Designing an antibody against a bacterial PIN domain

How can an antibody cover a surface where oily side chains lie among charged ones? Burying hydrocarbon is generally favorable, but a charge stripped of water needs a new partner. That is the problem posed by this site on a bacterial PIN domain-containing protein.

The target: MAFLLDSNIIIYSYSSEYEYLRALIVDESCIVSEISRVEVLGYHKLKKEEEKYVKDVFKYAPIIVPDEDVFDRAIEIRKKYNLKLGDSLIAATASVHDLEIYTRNLGDFERVIGLKCFNPIH

The starting antibody Fv: VH: EVQLVQSGAEVKKPGASVKVSCKASGYTLTDYAMHWVRQAPGQGLEWIGGIIPKSRITYYRRKFQGRVTMTADTSTSTVYMELSSLRSEDTAVYYCARVLGKGFSLRSGIAYWGQGTLVTVSS VL: DVQVTQSPSSLSASVGDRVTITCRSSQSLLFEGVKNYLSWYLHKPGKAPQLLIYDASNRASGVPDRFSGSGSGTDFTLTISSLQPEDFATYYCLQSFSWPQTFGQGTKVEIK

Predicted complex (target, then binder):
């Protein structure tokens, strides 16, 4: 099953503590979203070395651009489950495209009926 | 035995659309990703894009964005590529081609190719 | 976009010759030391392309031992150890590291 990385998983894969997460980025089933590219590269406290690494991840990983179906589904999810805008868009992307979300934030995503979630952090 | 059988040659006028079919047999369509590749006369191979049929995720080369649509019909085990607003430079042989490895990635080698479909765009 | 450039664009050779074709990428095709996302194809007029080598160095099923691939990062080589009559064709490399995937311009191998 293909999986969608949550933005925080991408950030954690930079650090030596979570270096094992880099195996996910090179996995043949790994997908990222343009939503995550905005969230991660737009972070105001992003350090120079982190930015360089994250740019390389987004050059490498297959990136989905959200379409109208994703936005329509995100509106439904946000209204029903009161998720933050970014989480609603990520959940909608996974829902529309039949992807499993890899995230440490199982609590928020598991509430969305029919959504598959996995926490890859030990 | 994996086979990819494409629809027949087409002749189109500029501004028209073409839809090429690729019927898969010998495997489950949703288990493997599919590429589309073309070769214009006297030119090399050009990657157009690909589809992951299970997820309906598509990736298109930027020059085709807005003109190309790739779809999959699992009930008929068929993938389609539609190219609109045709120009004379779109004259080419179009191939569907399946990845080597089972999974949902377009990154593995391209092991199985259709026979090709000649699309001719002329006024 | 990642560009891959083949060298030479064409060559003339005799049956039995050792042939070497190179493919150079504008950026590394090796992410975090895992895999080199480069493949090699053979293409004859009127026929579909045929996969020869994947992951830079792995021979596809049914491909003769005379074909080998090597290289890493930005520089890759396809070698045909003893050219056979059926090997006169155009050869392409493909990078599948980044989007969009891109083919090299091709190398035509002709009989001398």
């Amino acid at each position: 099953m293909a999986f969608l990385l949550d933005s925080n998983i991408i950030i954690y894969s930079y650090s030596s503590e979570y270096e094992y997460l880099r195996a996910l980025i090179v996995d043949e089933s790994c997908i990222v979203s343009e939503i995550s590219r905005v969230e991660v590269l737009g972070y105001h406290k992003l350090k120079k070395e982190e930015e360089k690494y994250v740019k390389d991840v987004f050059k490498y990983a297959p990136i989905i651009v959200p379409d109208e179906d994703v936005f329509d589904r995100a509106i439904e999810i946000r209204k029903k489950y009161n998720l933050k805008l970014g989480d609603s868009l990520i959940a909608a992307t996974a829902s529309v495209h039949d992807l499993e979300i890899y995230t440490r934030n199982l609590g928020d995503f598991e509430r969305v009926i029919g959504l598959k979630c996995f926490n890859p952090i030990h | 035995e994996v086979q990819l059988v494409q629809s027949g040659a087409e002749v189109k006028k500029p501004g028209a659309s073409v839809k090429v079919s690729c019927k898969a047999s010998g495997y489950t369509l949703t288990d493997y990703a599919m590429h589309w590749v073309r070769q214009a006369p006297g030119q090399g191979l050009e990657w157009i894009g690909g589809i992951i049929p299970k997820s309906r995720i598509t990736y298109y080369r930027r020059k085709f964005q807005g003109r190309v649509t790739m779809t999959a019909d699992t009930s008929t085990s068929t993938v389609y590529m539609e190219l609109s607003s045709l120009r004379s430079e779109d004259t080419a042989v179009y191939y569907c081609a399946r990845v080597l490895g089972k999974g949902f990635s377009l990154r593995s080698g391209i092991a199985y190719w259709g026979q090709g479909t000649l699309v001719t765009v002329s006024s | 976009d990642v560009q891959v450039t083949q060298s030479p664009s064409s060559l003339s050779a005799s049956v039995g010759d050792r042939v070497t074709i190179t493919c150079r990428s504008s950026q590394s095709l090796l992410f975090e030391g895992v895999k080199n996302y480069l493949s090699w194809y053979l293409h004859k007029p009127g026929k579909a392309p045929q996969l020869l080598i994947y992951d830079a160095s792995n021979r596809a099923s049914g491909v003769p031992d005379r074909f080998s691939g090597s290289g890493s990062g930005t520089d890759f080589t396809l070698t045909i150890s003893s050219l056979q009559p059926e090997d006169f064709a155009t050869y392409y490399c493909l990078q599948s590291f980044s989007w969009p995937q891109t083919f090299g311009q091709g190398t035509k191998v002709e009989i001398k």

Every structure and binding effect here is computed rather than measured. Numbering runs sequentially along each chain, without an antibody scheme. Each round edits the baseline, the best design so far. The first baseline cannot be placed reliably on the target.

What does light-chain Y37T do in CDR-L1? It ranks worse and is dropped. Neither version has a dependable pose, so contacts cannot explain the cost of losing the ring.

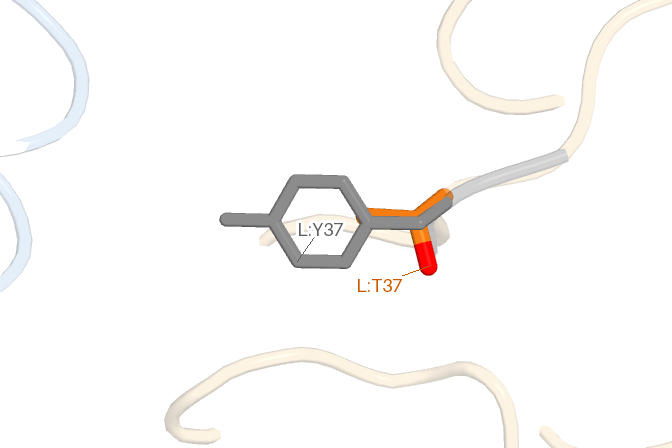
Light-chain Y37T, with no target residue near enough to draw; close-ups show old side chains gray, new ones orange and target residues blue. Dashes in these pictures mark polar contacts in a single prediction; the description keeps to bonds found in a majority of the models.

How about heavy-chain S55F, in CDR-H2? Predicted affinity is far higher, and this becomes the baseline. A defined pose emerges, with the ring against target Ile31, Ile64 and His97. This largely nonpolar patch probably suits hydrocarbon better than serine's small, polar side chain.

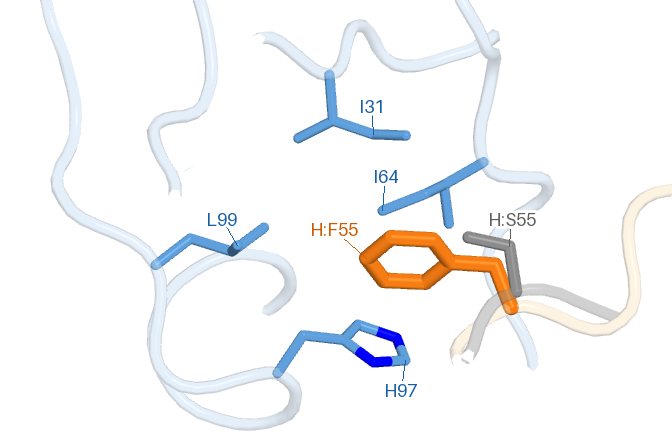
Heavy-chain S55F by target Ile31, Ile64, His97 and Leu99, the old binder overlaid on the new pose.

What if heavy-chain F55Y adds a hydroxyl to that ring? The design ranks far worse, so phenylalanine stays. The pose becomes uncertain again, perhaps because the patch accommodates the extra polar group poorly.

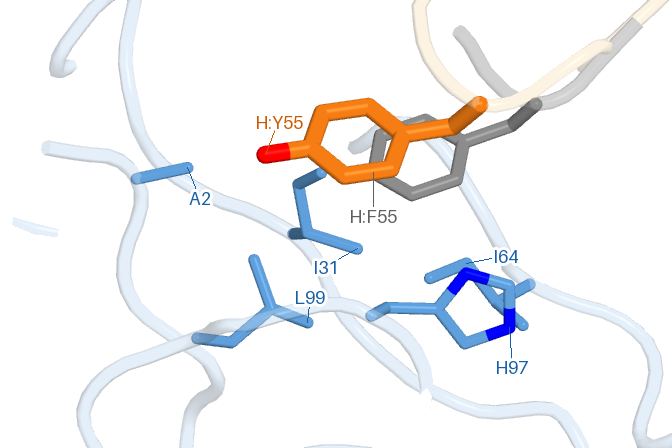
Heavy-chain F55Y by target Ile31, Ile64 and His97.

And heavy-chain F55Y together with light-chain L30F, in CDR-L1? This is a far poorer predicted binder than the baseline. Light-chain Leu30 has no consistent target contact, and phenylalanine there fails to restore a reliable pose.

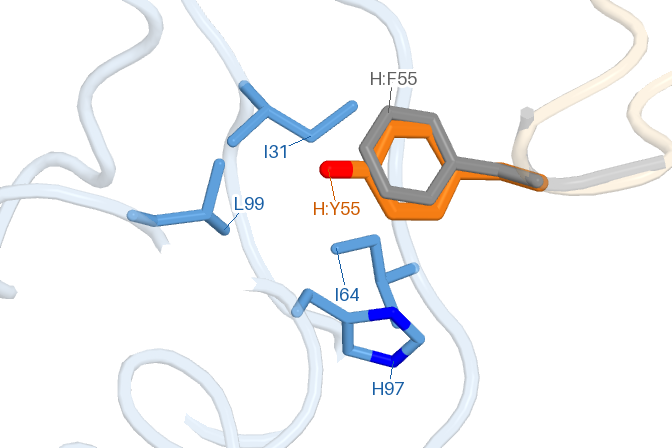
Heavy-chain F55Y overlaid on the earlier pose, by target Ile31, Ile64, His97 and Leu99.

What follows from heavy-chain Y59L, further along CDR-H2? Predicted affinity is far lower, and the edit is discarded. The tyrosine only grazes target Pro62, yet with leucine the pose is unresolved. So slight a contact does not explain the loss.

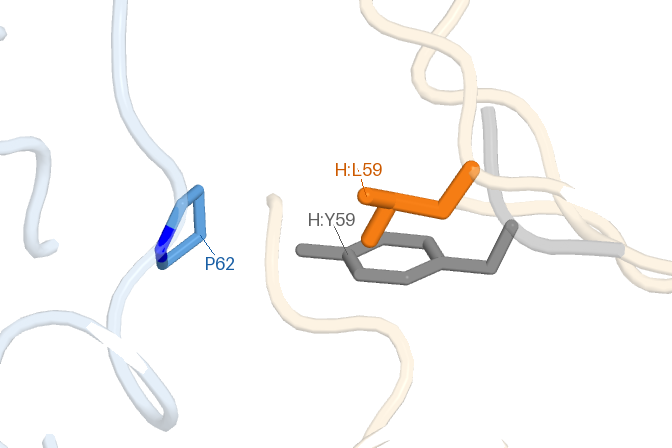
Heavy-chain Y59L beside target Pro62.

How does heavy-chain G101F fare in CDR-H3? It is predicted to strengthen binding and joins the baseline. Where glycine just reaches target Glu28, phenylalanine rests against it. Glutamate has methylene groups beneath its charge, which may offer the ring a surface.

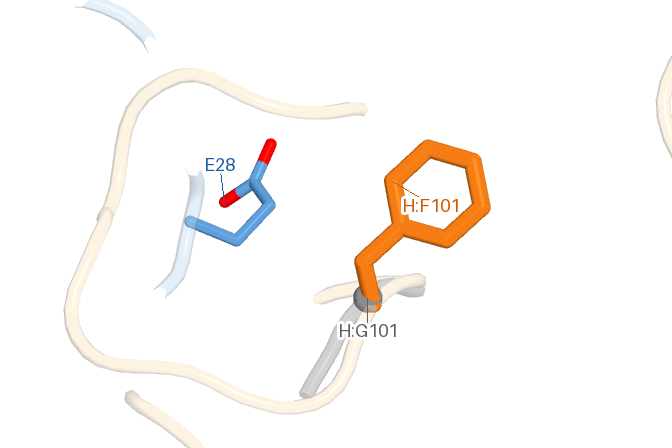
Heavy-chain G101F beside target Glu28.

What happens when heavy-chain F55V accompanies light-chain E32L, in CDR-L1? The pair ranks better, and both carry forward. Valine keeps target Ile31, Ile64 and His97 but gives up Leu99. Leucine loses glutamate's salt bridge to target Arg22, yet still lies against that residue and adds Ile25 and Tyr53.

Elsewhere, heavy-chain Phe104 gains target Pro62 and Leu99, and heavy-chain Ser105 hydrogen-bonds to target Glu28, while heavy-chain Ile52 and Ile57 lose their packing around target Pro62. Broader nonpolar contact may outweigh the salt bridge, but neither edit can be credited alone.

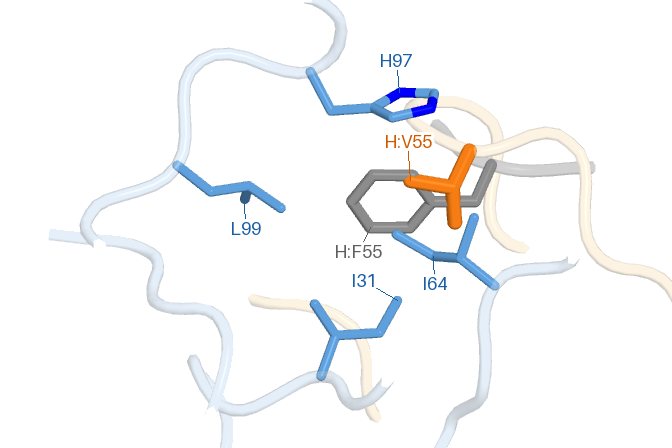
Heavy-chain F55V by target Ile31, Ile64, His97 and Leu99.

What does a positive charge do, through light-chain Y37K? It is predicted to be harmless but no help, so the baseline stands. A faint contact with target Val26 gives way to faint ones with Glu28 and Tyr60, without a salt bridge. Heavy-chain Ile52 and Ile57 regain their packing, to no net benefit.

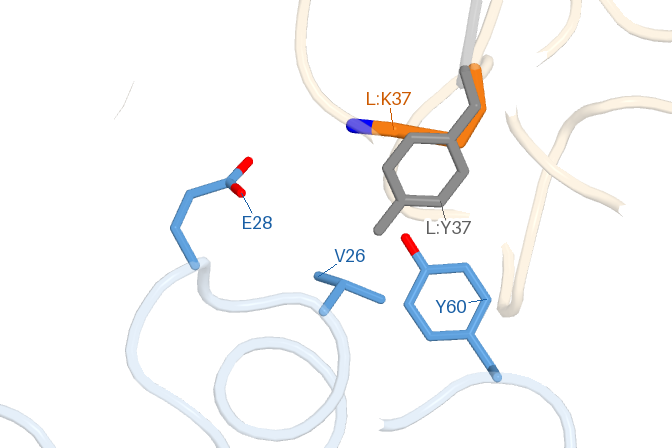
Light-chain Y37K near target Val26, Glu28 and Tyr60.

Suppose heavy-chain F104G and S108G remove side chains from CDR-H3: what then? The design ranks about the same and is not adopted. Heavy-chain Phe104 covers target Ala2, Ser29, Cys30, Ile31, Pro62 and Leu99 and shares a backbone hydrogen bond with Glu28. Glycine merely brushes Glu28, as does either residue at heavy-chain 108.

Target Glu28 also loses its bonds to heavy-chain Ser105 and light-chain Lys35, while heavy-chain Ile52 and Lys54 gain packing on target Pro62 and Ala2, respectively. The contacts leave unexplained why so much can go at so little cost.

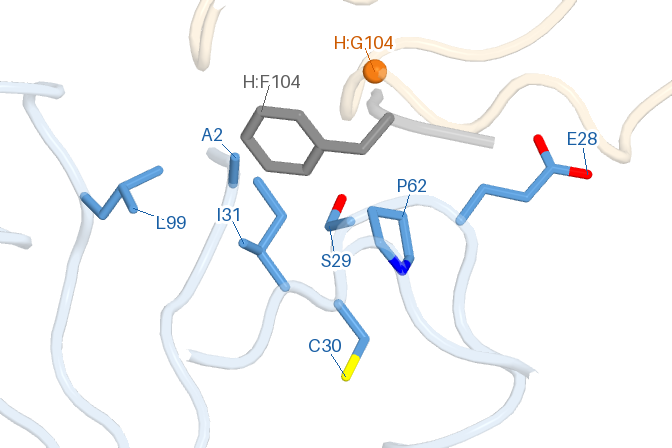
Heavy-chain F104G by target Ala2, Glu28, Ile31, Pro62 and Leu99.

What about heavy-chain G103N and S108N, in the same loop? Together they are predicted to weaken binding greatly, and both are dropped. Heavy-chain 103 loses a marginal contact with target Ser29, and 108 one with target Glu28. Heavy-chain Lys54 loses its hydrogen bond to the target His97 backbone, and heavy-chain Phe104 leaves target Leu99. The loop may need glycine's flexibility, though this round cannot separate the edits.

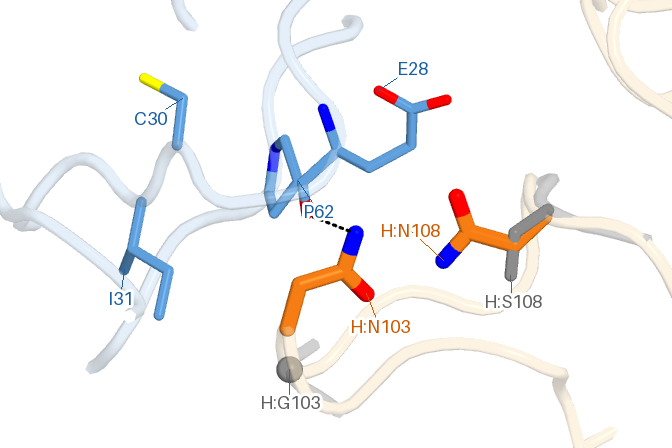
Heavy-chain G103N and S108N near target Glu28, Cys30, Ile31 and Pro62, the old binder overlaid on the new pose.

Where does heavy-chain F104N rank? Worse, so the ring stays. Asparagine keeps the backbone bond to target Glu28 and the contact with Ile31, and hydrogen-bonds to the Ser29 backbone, but sheds the remaining packing. Since glycine is tolerated here alongside S108G, the cost may lie in burying an amide more than in losing the ring.

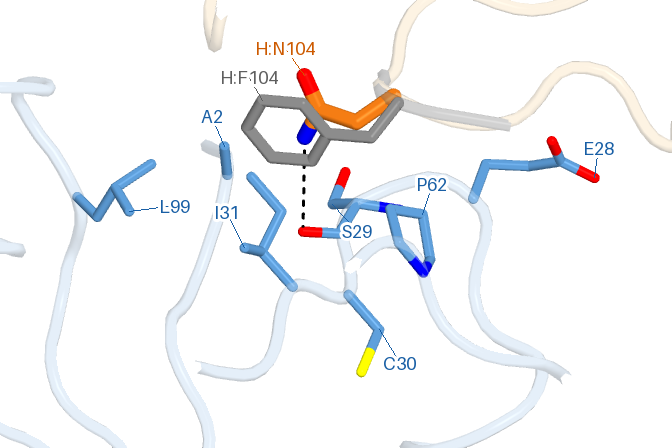
Heavy-chain F104N by target Glu28, Ser29 and Ile31.

How does tyrosine do in this newer setting, as heavy-chain V55Y? It is predicted to be harmful, and valine remains. Both meet target Ile31, Ile64 and His97, but heavy-chain Lys54 and Ser105 lose hydrogen bonds and heavy-chain Phe104 loses target Leu99. The long, polar-tipped ring may nudge its neighbors out of place.

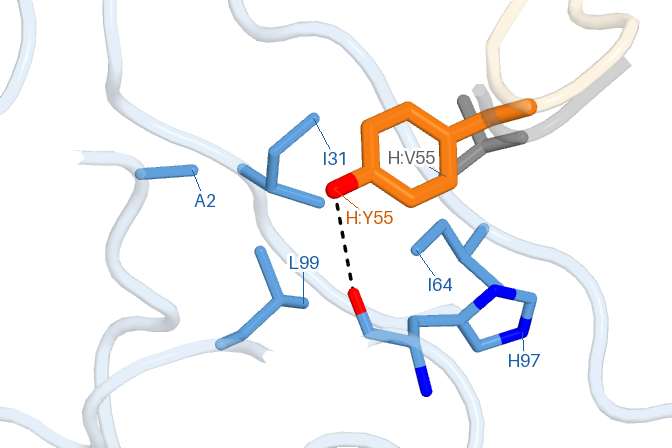
Heavy-chain V55Y by target Ile31, Ile64 and His97.

What comes of light-chain L32Y with light-chain F97L, in CDR-L3? Predicted affinity is higher, and both enter the baseline. Tyrosine keeps target Arg22 and Tyr53, loses Ile25, and adds packing and a hydrogen bond with Asp56. Leucine sits against target Tyr60 as phenylalanine does. Heavy-chain Ile52 returns to target Pro62, and heavy-chain Ile57 to target Pro62 and Ile63. Giving the aspartate a polar partner plausibly helps, but the gain belongs to the pair.

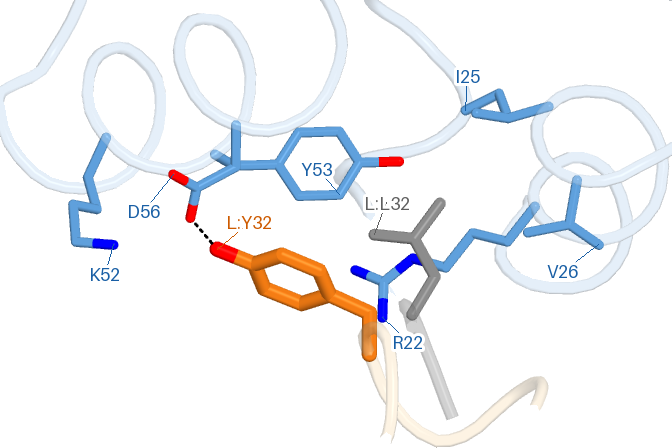
Light-chain L32Y by target Arg22, Ile25, Tyr53 and Asp56.

What is the effect of removing a CDR-H2 charge with heavy-chain K54N? Predicted affinity is essentially unchanged, and the baseline holds. Lysine now only skims target His97 and Asp98, so there is probably little to lose. Asparagine makes no lasting contact, and heavy-chain Val55 slips off target His97.

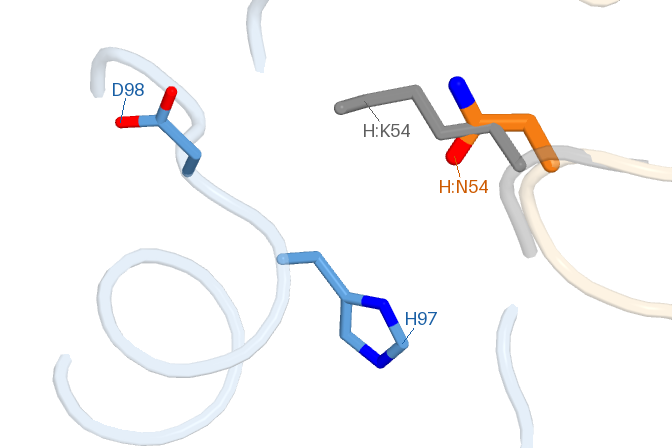
Heavy-chain K54N near target His97 and Asp98.

And exchanging one cation for another in CDR-L1, with light-chain K35R? It ranks level with the baseline, which keeps lysine. Both form a salt bridge with target Glu28. Arginine also leans on target Val26 and hydrogen-bonds to its backbone, so extra contacts need not improve the ranking.

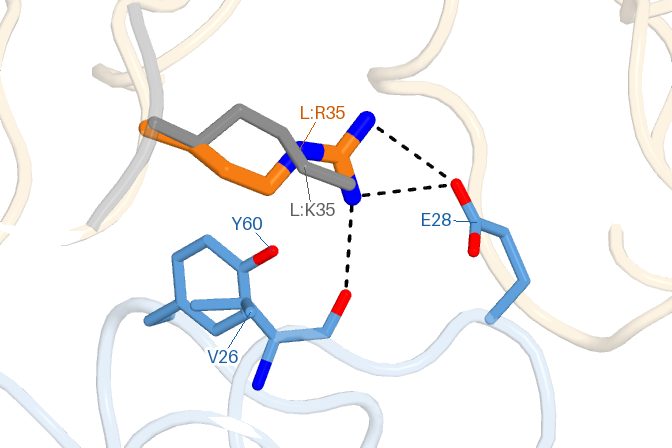
Light-chain K35R by target Val26, Glu28 and Tyr60.

What do heavy-chain V55I and light-chain F31L, in CDR-L1, produce together? A poorer predicted binder, so neither is kept. Isoleucine holds target Ile31 and Ile64 but loses His97. Leucine holds target Val26 and Tyr60 but loses Ile25 and Val57. Heavy-chain Ile52 and Ile57 also disengage, although light-chain Tyr32 gains contacts. Thinner nonpolar packing is a likely cause, and either edit could be responsible.

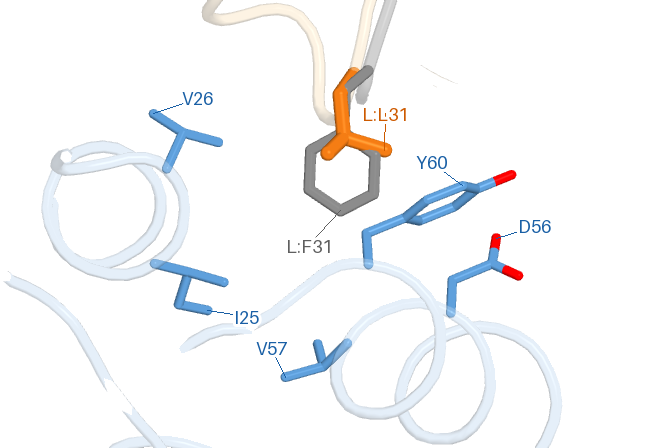
Light-chain F31L by target Ile25, Val26, Val57 and Tyr60.

The best design overall carries heavy-chain S55V and G101F with light-chain E32Y and F97L. It ranks far better than the start, and its interface is predicted with confidence.

Its sequence: VH: EVQLVQSGAEVKKPGASVKVSCKASGYTLTDYAMHWVRQAPGQGLEWIGGIIPKVRITYYRRKFQGRVTMTADTSTSTVYMELSSLRSEDTAVYYCARVLFKGFSLRSGIAYWGQGTLVTVSS VL: DVQVTQSPSSLSASVGDRVTITCRSSQSLLFYGVKNYLSWYLHKPGKAPQLLIYDASNRASGVPDRFSGSGSGTDFTLTISSLQPEDFATYYCLQSLSWPQTFGQGTKVEIK

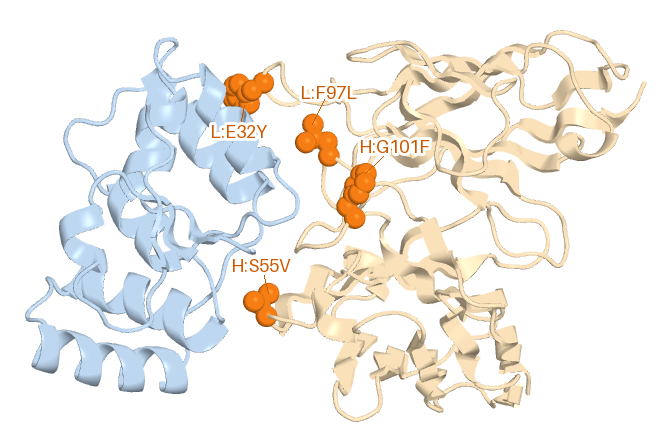
The final complex, target pale blue and binder pale orange, with side chains that differ from the start as orange spheres.

So what does this target want? The predictions favor a nonpolar side chain at heavy-chain 55, valine or phenylalanine, against target Ile31, Ile64 and His97, and phenylalanine over glycine at heavy-chain 101. They favor a design that surrounds target Glu28 with this ring, hydrogen bonds from heavy-chain 104 and 105, and a positive charge at light-chain 35. Along the target's helices, the preferred design sets light-chain Phe31 on Ile25, Val26, Val57 and Tyr60, light-chain Tyr32 against target Asp56, and light-chain Leu97 against target Tyr60.

The predictions argue against serine or tyrosine at heavy-chain 55, leucine at heavy-chain 59, and asparagine at heavy-chain 104 or at 103 and 108 together. They also disfavor heavy-chain V55I paired with light-chain F31L and, at least in the starting design, threonine at light-chain 37.